# Nanobody side chains at the surface of a bacterial nucleotidyltransferase domain

The target was a nucleotidyltransferase domain-containing protein from a Dadabacteria bacterium, possibly one domain of a longer chain. The site comprised strands near its two ends, together with adjoining loops and helices.

Target sequence: METVEAIDISSEQRGVLLALLKKHLPNTRVWVYGSRARFAAKKSSDLDMVVFAGSGQRRQVGDLREALEQSDLPFRVDLFVWDDMPERFREKIEGDHVTLVSPDH

Starting nanobody (VHH): QVQLQESGGGLVQAGGSLRLSCAASGTFSSIEKMGWYRQAPGKEREFVAAIGSSGITNYADSVKGRFTISRDNAKNTVYLQMNSLKPEDTAVYYCAVVAYSSSGGYFLLYWGQGTQVTVSS

This is the structural model for those sequences.
């Protein structure tokens, strides 16, 4: 059976994302959900991303959001902060995500 | 490498039940998600159910209320209890696992070989 990356993006696109995440939100957990998380229940062309940034990182999140908008990525990145999300959405995402960045790895 | 061993498929009459199992083995550091896809002849592979490491579940609308997914983290095994089976549930059911590959540095999606489920009218 064919093994594939669990996030539906190219290796070049992954490199761009990881570089921006390292620059703006180092050592920060990031999950991808929605249709680009393979083994997902719904379809979308955007990359849906949640970051586990703390309250003291609001400027860095804003800088990251702007950098993603200005990047060469061919899709929109919908970026949210975990603590800002309503509980109903958090429950759905916990069951339907793929880890992009883990500080433990 | 992650290896997936599926079992529990077979032939059953409409209204009946089957329980699928899938055990993950091999070299991996963590399993993030386990679940099932299915593919009927001439159709694309479709999502059935998934369960995350925290136990949160998701189901396709066509199986909600009839199928129940569960996992045993100690055994790295996922189960699919299929009740009130219909002929439209006839398909090859594939186990799928998202697990961290330390050699690759990312989470990978692994597939089983599939097990046939046939529901006769």
């Amino acid at each position: 059976m064919e093994t594939v990356e669990a996030i539906d993006i190219s290796s070049e696109q992954r490199g761009v994302l990881l570089a921006l995440l390292k620059k703006h939100l180092p050592n920060t957990r990031v999950w991808v959900y929605g249709s680009r998380a393979r083994f997902a229940a719904k379809k979308s062309s955007d990359l849906d991303m949640v970051v586990f940034a703390g309250s003291g990182q609001r400027r860095q999140v804003g800088d990251l959001r702007e950098a993603l908008e200005q990047s060469d990525l061919p899709f929109r990145v919908d970026l949210f902060v975990w603590d800002d999300m309503p509980e109903r959405f958090r429950e759905k995402i916990e069951g339907d995500h793929v880890t992009l960045v883990s500080p433990d790895h | 490498q992650v290896q997936l061993q599926e079992s529990g498929g077979g032939l059953v009459q409409a209204g009946g039940s089957l329980r699928l199992s899938c055990a993950a083995s091999g070299t991996f550091s963590s399993i993030e998600k386990m679940g099932w896809y299915r593919q009927a002849p001439g159709k694309e592979r479709e999502f059935v159910a998934a369960i995350g490491s925290s136990g949160i579940t998701n189901y396709a609308d066509s199986v909600k209320g009839r199928f129940t997914i569960s996992r045993d983290n100690a055994k790295n095994t996922v189960y699919l209890q299929m009740n009130s089976l219909k002929p439209e549930d006839t398909a090859v059911y594939y186990c799928a696992v998202v697990a961290y590959s330390s050699s690759g540095g990312y989470f990978l999606l692994y597939w089983g070989q599939g097990t046939q489920v046939t529901v006769s009218s």

All structures and binding outcomes described here were computed, not measured. Numbering runs sequentially along each chain and follows no antibody scheme. Replacements were always in the binder, and each variant was compared with the working design, the best obtained up to that point.

## CDR3 and neighboring positions

The first variant combined G35->T and L109->E. G35 had grazed target F39, while L109 lay against target V4, A6 and F39 and made a backbone hydrogen bond with V4. The pair was expected to reduce affinity and was discarded. No reliable complex emerged; a carboxylate may suit these nonpolar neighbors poorly, though the threonine could also have contributed.

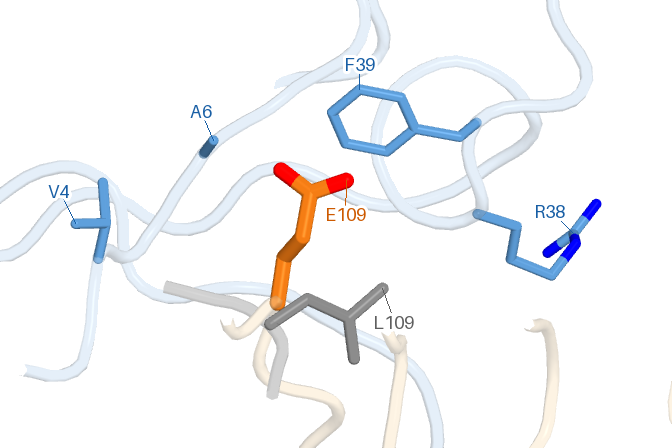
L109->E near target V4, A6, R38 and F39, with the old side chain gray, the new one orange and target residues blue. These views use one predicted model apiece and draw its polar contacts as dashes; a bond that most other predictions lack is treated as absent in the text.

Y106->R replaced a tyrosine resting against target E5 and R14. An enhancement of affinity was expected, and this became the working design. Arginine kept both contacts and added a salt bridge to E5, which probably outweighed its proximity to the positive R14 and the loss of a backbone bond between binder F107 and target A6.

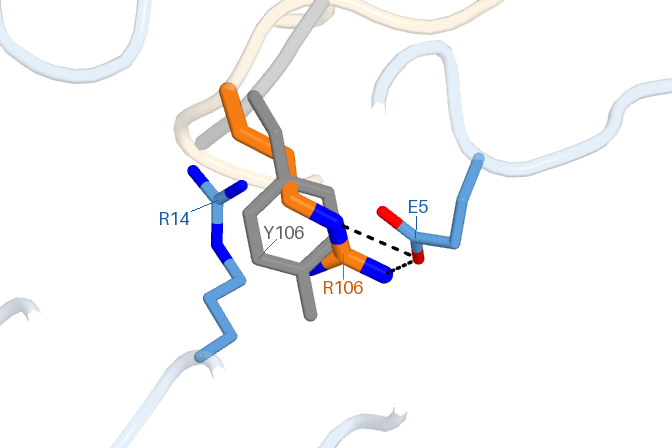
Y106->R beside target E5 and R14.

In CDR2, I56->A shortened a side chain touching target G95. Affinity was expected to stay about the same, so isoleucine remained. Alanine only brushed target E91 and G95, suggesting that bulk added little here.

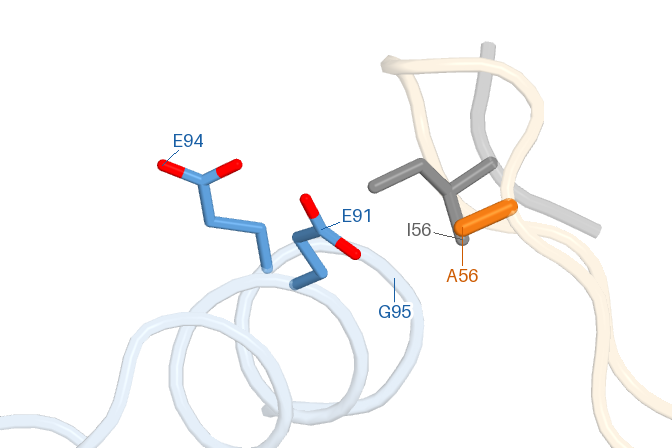
I56->A near target E91, E94 and G95.

F107->Y and L109->A came together. F107 had contacted target T99 and H105, and L109 target V4 and F39. Expected to enhance affinity, both were carried forward. Tyrosine stayed on T99, alanine kept the backbone bond to V4 while touching A6 and F39, and binder W111 now reached F39. The smaller residue may have allowed a closer fit, but neither replacement was tested alone.

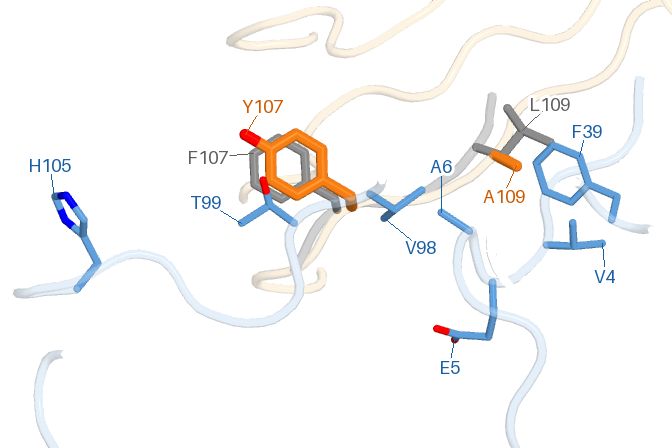
L109->A and F107->Y with target V4, E5, A6, F39, V98, T99 and H105.

The next variant paired L108->S, at a leucine covering target T3 and E5, with A109->V, beside target A6 and F39. It was expected to reduce affinity greatly and was dropped. Serine scarcely reached the target strand, and valine touched V4 and A6 but not F39. Lost leucine packing or branching at 109 could have been responsible.

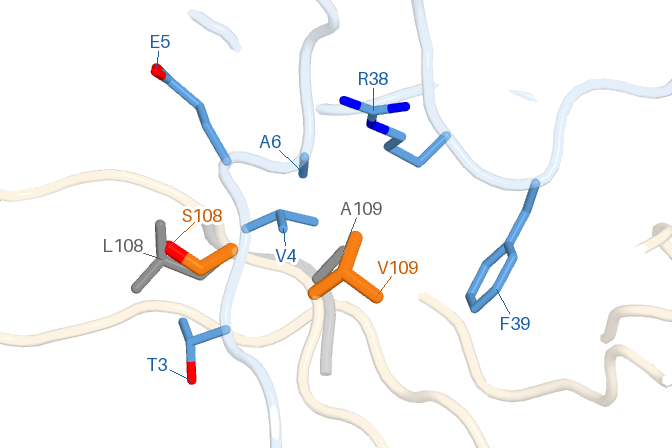
A109->V and L108->S with target T3, V4, E5, A6, R38 and F39.

Y107->R and Y110->R exchanged the rings lying on target T99 and T3, respectively. A large reduction in affinity was expected, and both tyrosines stayed. The variant could not be placed with confidence, perhaps because flexible, charged side chains substituted poorly for flat rings.

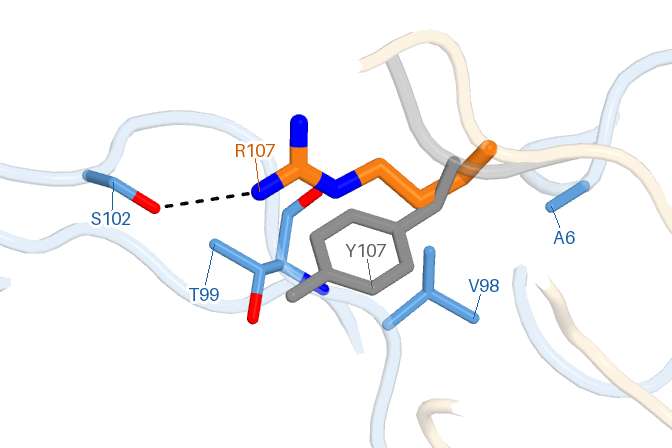
Y107->R near target A6, V98, T99 and S102.

## CDR1 and CDR3 around the target's C-terminal strand

E32->D was combined with S54->G. E32 had lain along target H97, V98 and T99, hydrogen bonding to H97 and to both the side chain and backbone of T99; S54 had skimmed target E94. This pair was expected to enhance affinity and entered the working design. Aspartate kept both T99 bonds, glycine made no lasting contact, and binder Y100 regained an earlier contact with target H105. A shorter carboxylate may have held T99 with less loss of freedom, although the glycine's share was unknown.

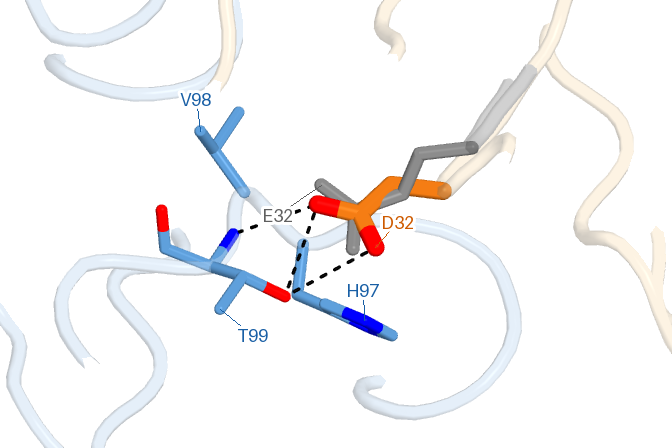
E32->D beside target H97, V98 and T99.

Y107->S removed the ring over target T99. The expected result was a sharp reduction in affinity, so it was not kept. Position 107 gained hydrogen bonds to the backbones of target A6 and T99, but these apparently could not replace aromatic packing. Binder Y100 also left target H105.

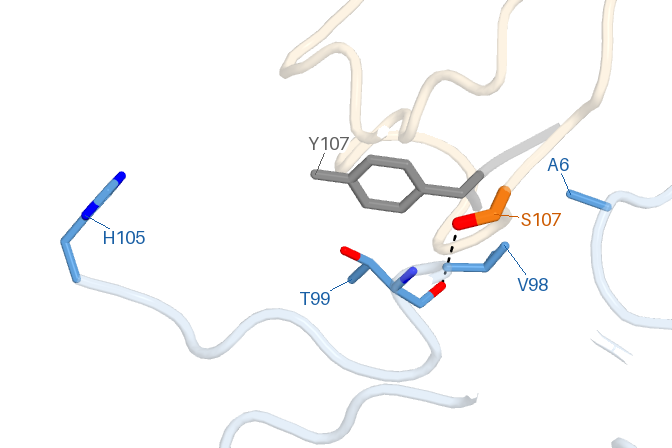
Y107->S with target A6, V98, T99 and H105.

Y107->S was then joined by Y100->I, changing the tyrosines on target T99 and H105, respectively. This variant was also expected to reduce affinity greatly and was set aside. Isoleucine touched T99 instead of H105, and serine bonded to the T99 backbone. Since serine alone had carried a large penalty, the isoleucine's effect was unclear.

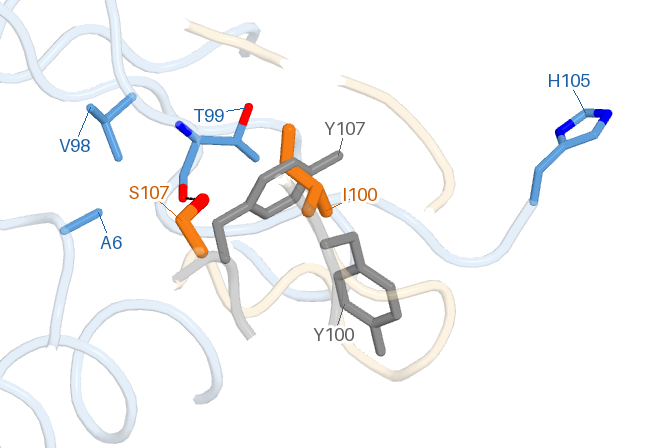
Y107->S and Y100->I with target A6, V98, T99 and H105.

D32->N altered the residue that touched target H97 and V98 and bonded twice to T99. Affinity was expected to fall steeply, and aspartate was retained. No dependable binding geometry was found. Asparagine is similar in size but neutral, with a donor in place of one acceptor oxygen, so the carboxylate itself probably mattered.

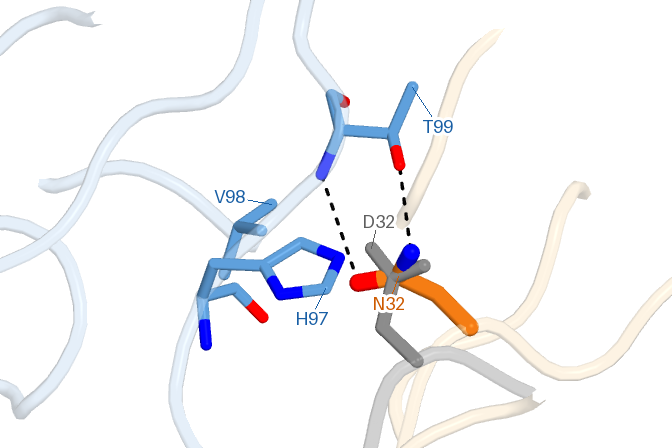
D32->N beside target H97, V98 and T99.

## CDR2 and the flanking loops

I51->R accompanied I56->A. I51 had been marginally in contact with target G95, and I56 had rested on target E91 and G95. Together they were expected to enhance affinity, and both were adopted. Alanine touched target E94, while arginine remained peripheral. The earlier neutral result for I56->A pointed toward arginine, perhaps through attraction to the acidic surface nearby, but the background had changed and the contacts offered no clear explanation.

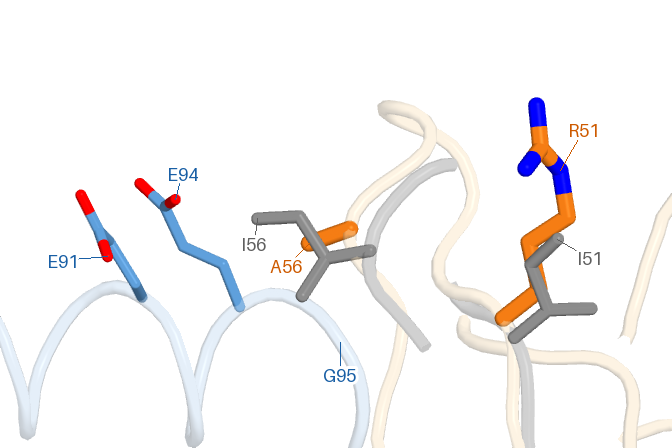
I56->A and I51->R near target E91, E94 and G95.

D32->W and R106->Q changed the hydrogen-bond partner of target T99 and the salt-bridge partner of target E5. With a large reduction in affinity expected, neither was kept. The complex could not be modelled reliably, plausibly because two charged anchors were removed and tryptophan was too bulky.

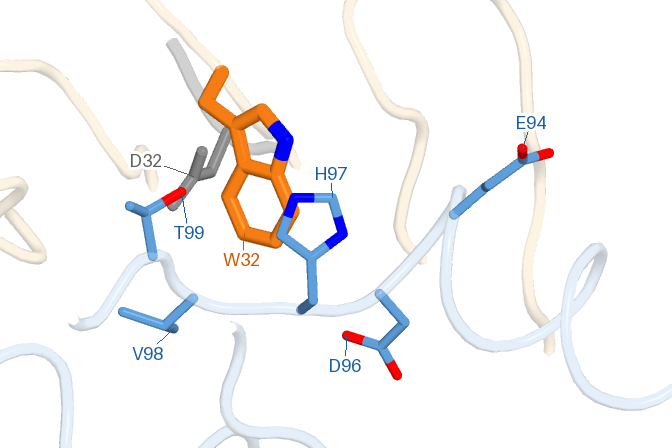
D32->W, with the variant laid onto the earlier design's pose, near target E94, D96, H97, V98 and T99.

The same two residues, bonded to target T99 and E5, next underwent D32->E and R106->L. This was expected to reduce affinity, leaving the working design unchanged. Glutamate kept the T99 bonds and added one to target H97; leucine touched target E5 and R14 but could form no salt bridge. That missing charge pair was a likely cause, though glutamate may have contributed.

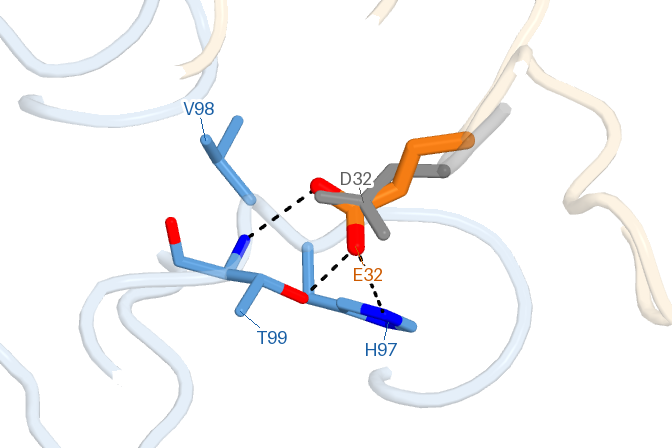
D32->E beside target H97, V98 and T99.

Y107->Q replaced the ring then contacting target T99 and H105. Affinity was expected to be much reduced, and tyrosine stayed. Glutamine touched target V98 and T99 and bonded to the A6 and T99 backbones, but binder D32 lost its packing along the strand. As with serine, extra hydrogen bonds seemed a poor exchange for a ring.

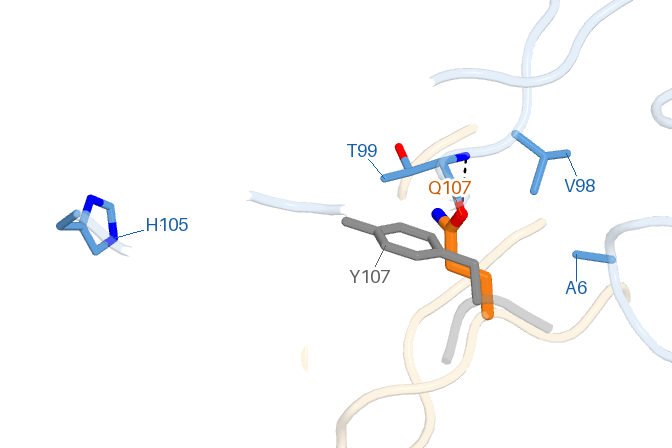
Y107->Q with target A6, V98, T99 and H105.

K33->N was paired with G52->L. K33 had formed a salt bridge with target D96 and a hydrogen bond to the backbone of target A37, while G52 bonded backbone to backbone with target G95. The variant was expected to reduce affinity severely and was abandoned. All three interactions disappeared, with asparagine bonding to the target H97 backbone and leucine leaning on H97. Either lost charge or crowding at the glycine could have accounted for this.

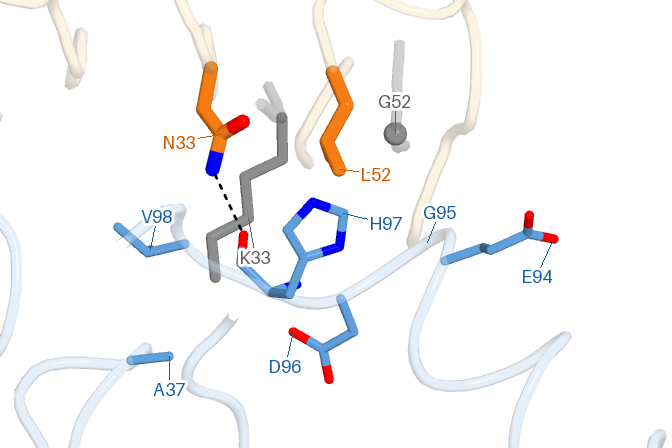
K33->N and G52->L with target A37, E94, G95, D96, H97 and V98.

N58->D and Y100->H involved an asparagine against target K92 and D96 and the tyrosine on target H105. A marked reduction in affinity was expected, so neither was carried forward. Aspartate gained salt bridges to target R38 and K92 but sat close to the negative D96, and histidine held no stable contact. Repulsion, the lost H105 contact or both may have outweighed the new bridges.

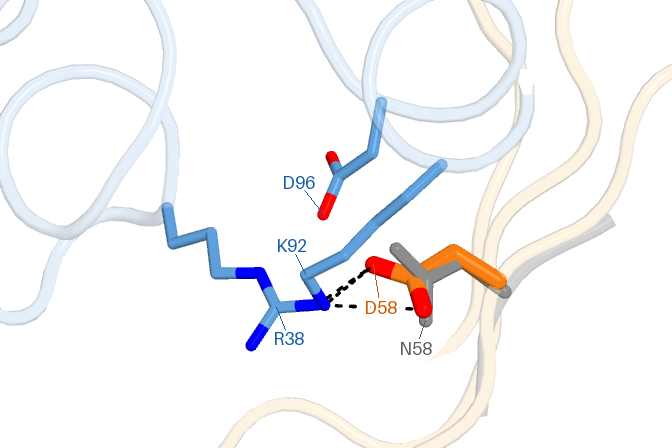
N58->D near target R38, K92 and D96.

## Positions near target F39 and H105

S30->Y and A109->Y enlarged a serine just reaching target H105 and the alanine against target A6 and F39. The combination was expected to reduce affinity greatly and was rejected. Y30 met H105, and Y109 kept the alanine's contacts while bonding to the target A37 backbone. However, binder Y37 lost target F39 and binder V98 lost target A6, suggesting that the ring at 109 displaced its neighbors, although it was not tested alone.

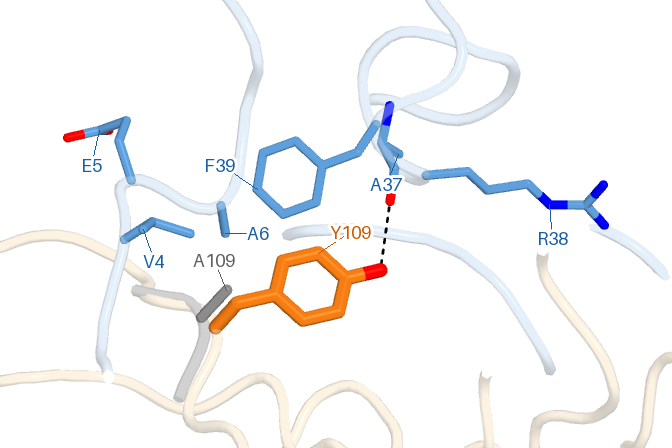
A109->Y with target V4, E5, A6, A37, R38 and F39.

Y100->Q changed only the tyrosine lying against target H105. It was expected to reduce affinity and was not adopted. Glutamine found no consistent partner, implying that the ring's contact had been useful.

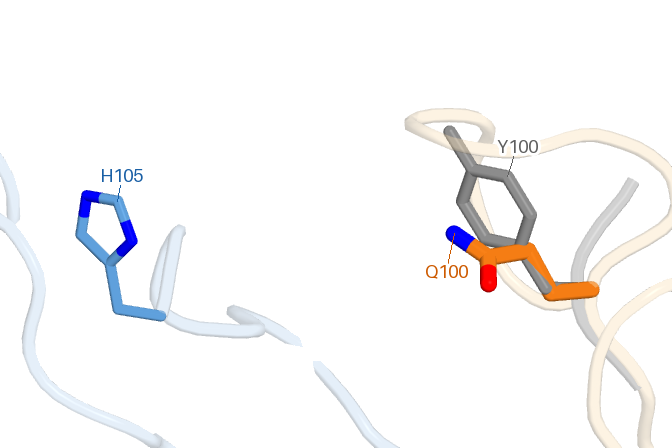
Y100->Q near target H105.

## What the target favored

The best design carried E32->D, I51->R, S54->G, I56->A, Y106->R, F107->Y and L109->A. It was expected to have much higher affinity than the starting nanobody, and its interface was modelled with confidence.

Final sequence: QVQLQESGGGLVQAGGSLRLSCAASGTFSSIDKMGWYRQAPGKEREFVAARGSGGATNYADSVKGRFTISRDNAKNTVYLQMNSLKPEDTAVYYCAVVAYSSSGGRYLAYWGQGTQVTVSS

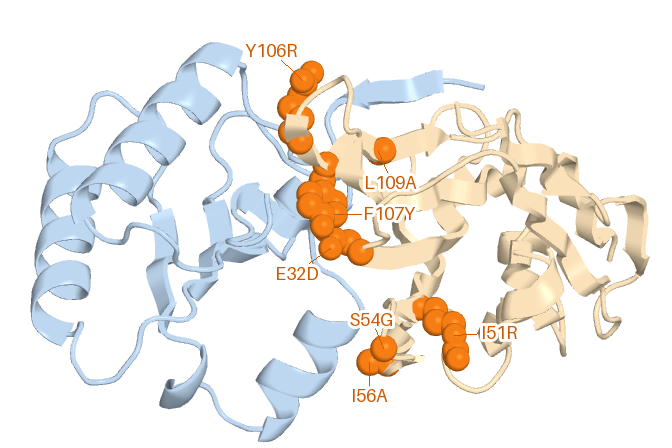
The final complex, with the target pale blue, the binder pale orange and side chains differing from the start shown as orange spheres.

The predictions favored a CDR3 running along the target's N-terminal strand, with backbone bonds from binder A109 and W111 to target V4 and E2. Single replacements supported arginine at binder position 106 opposite target E5, an aromatic ring at 107 over target T99, tyrosine at 100 against target H105, and a carboxylate at 32 bonding to T99.

Evidence from paired replacements was less direct. It favored a small nonpolar residue at 109, beside target F39 and the binder's Y37 and W111, along with leucine at 108, tyrosine at 110, lysine at 33 facing target D96, glycine at 52 and neutral asparagine at 58. Position 56 needed little bulk.

The predictions argued against neutralizing positions 32, 33 or 106, placing charge or a large ring at 109, and trading the rings at 100 or 107 for polar side chains, even where new hydrogen bonds formed.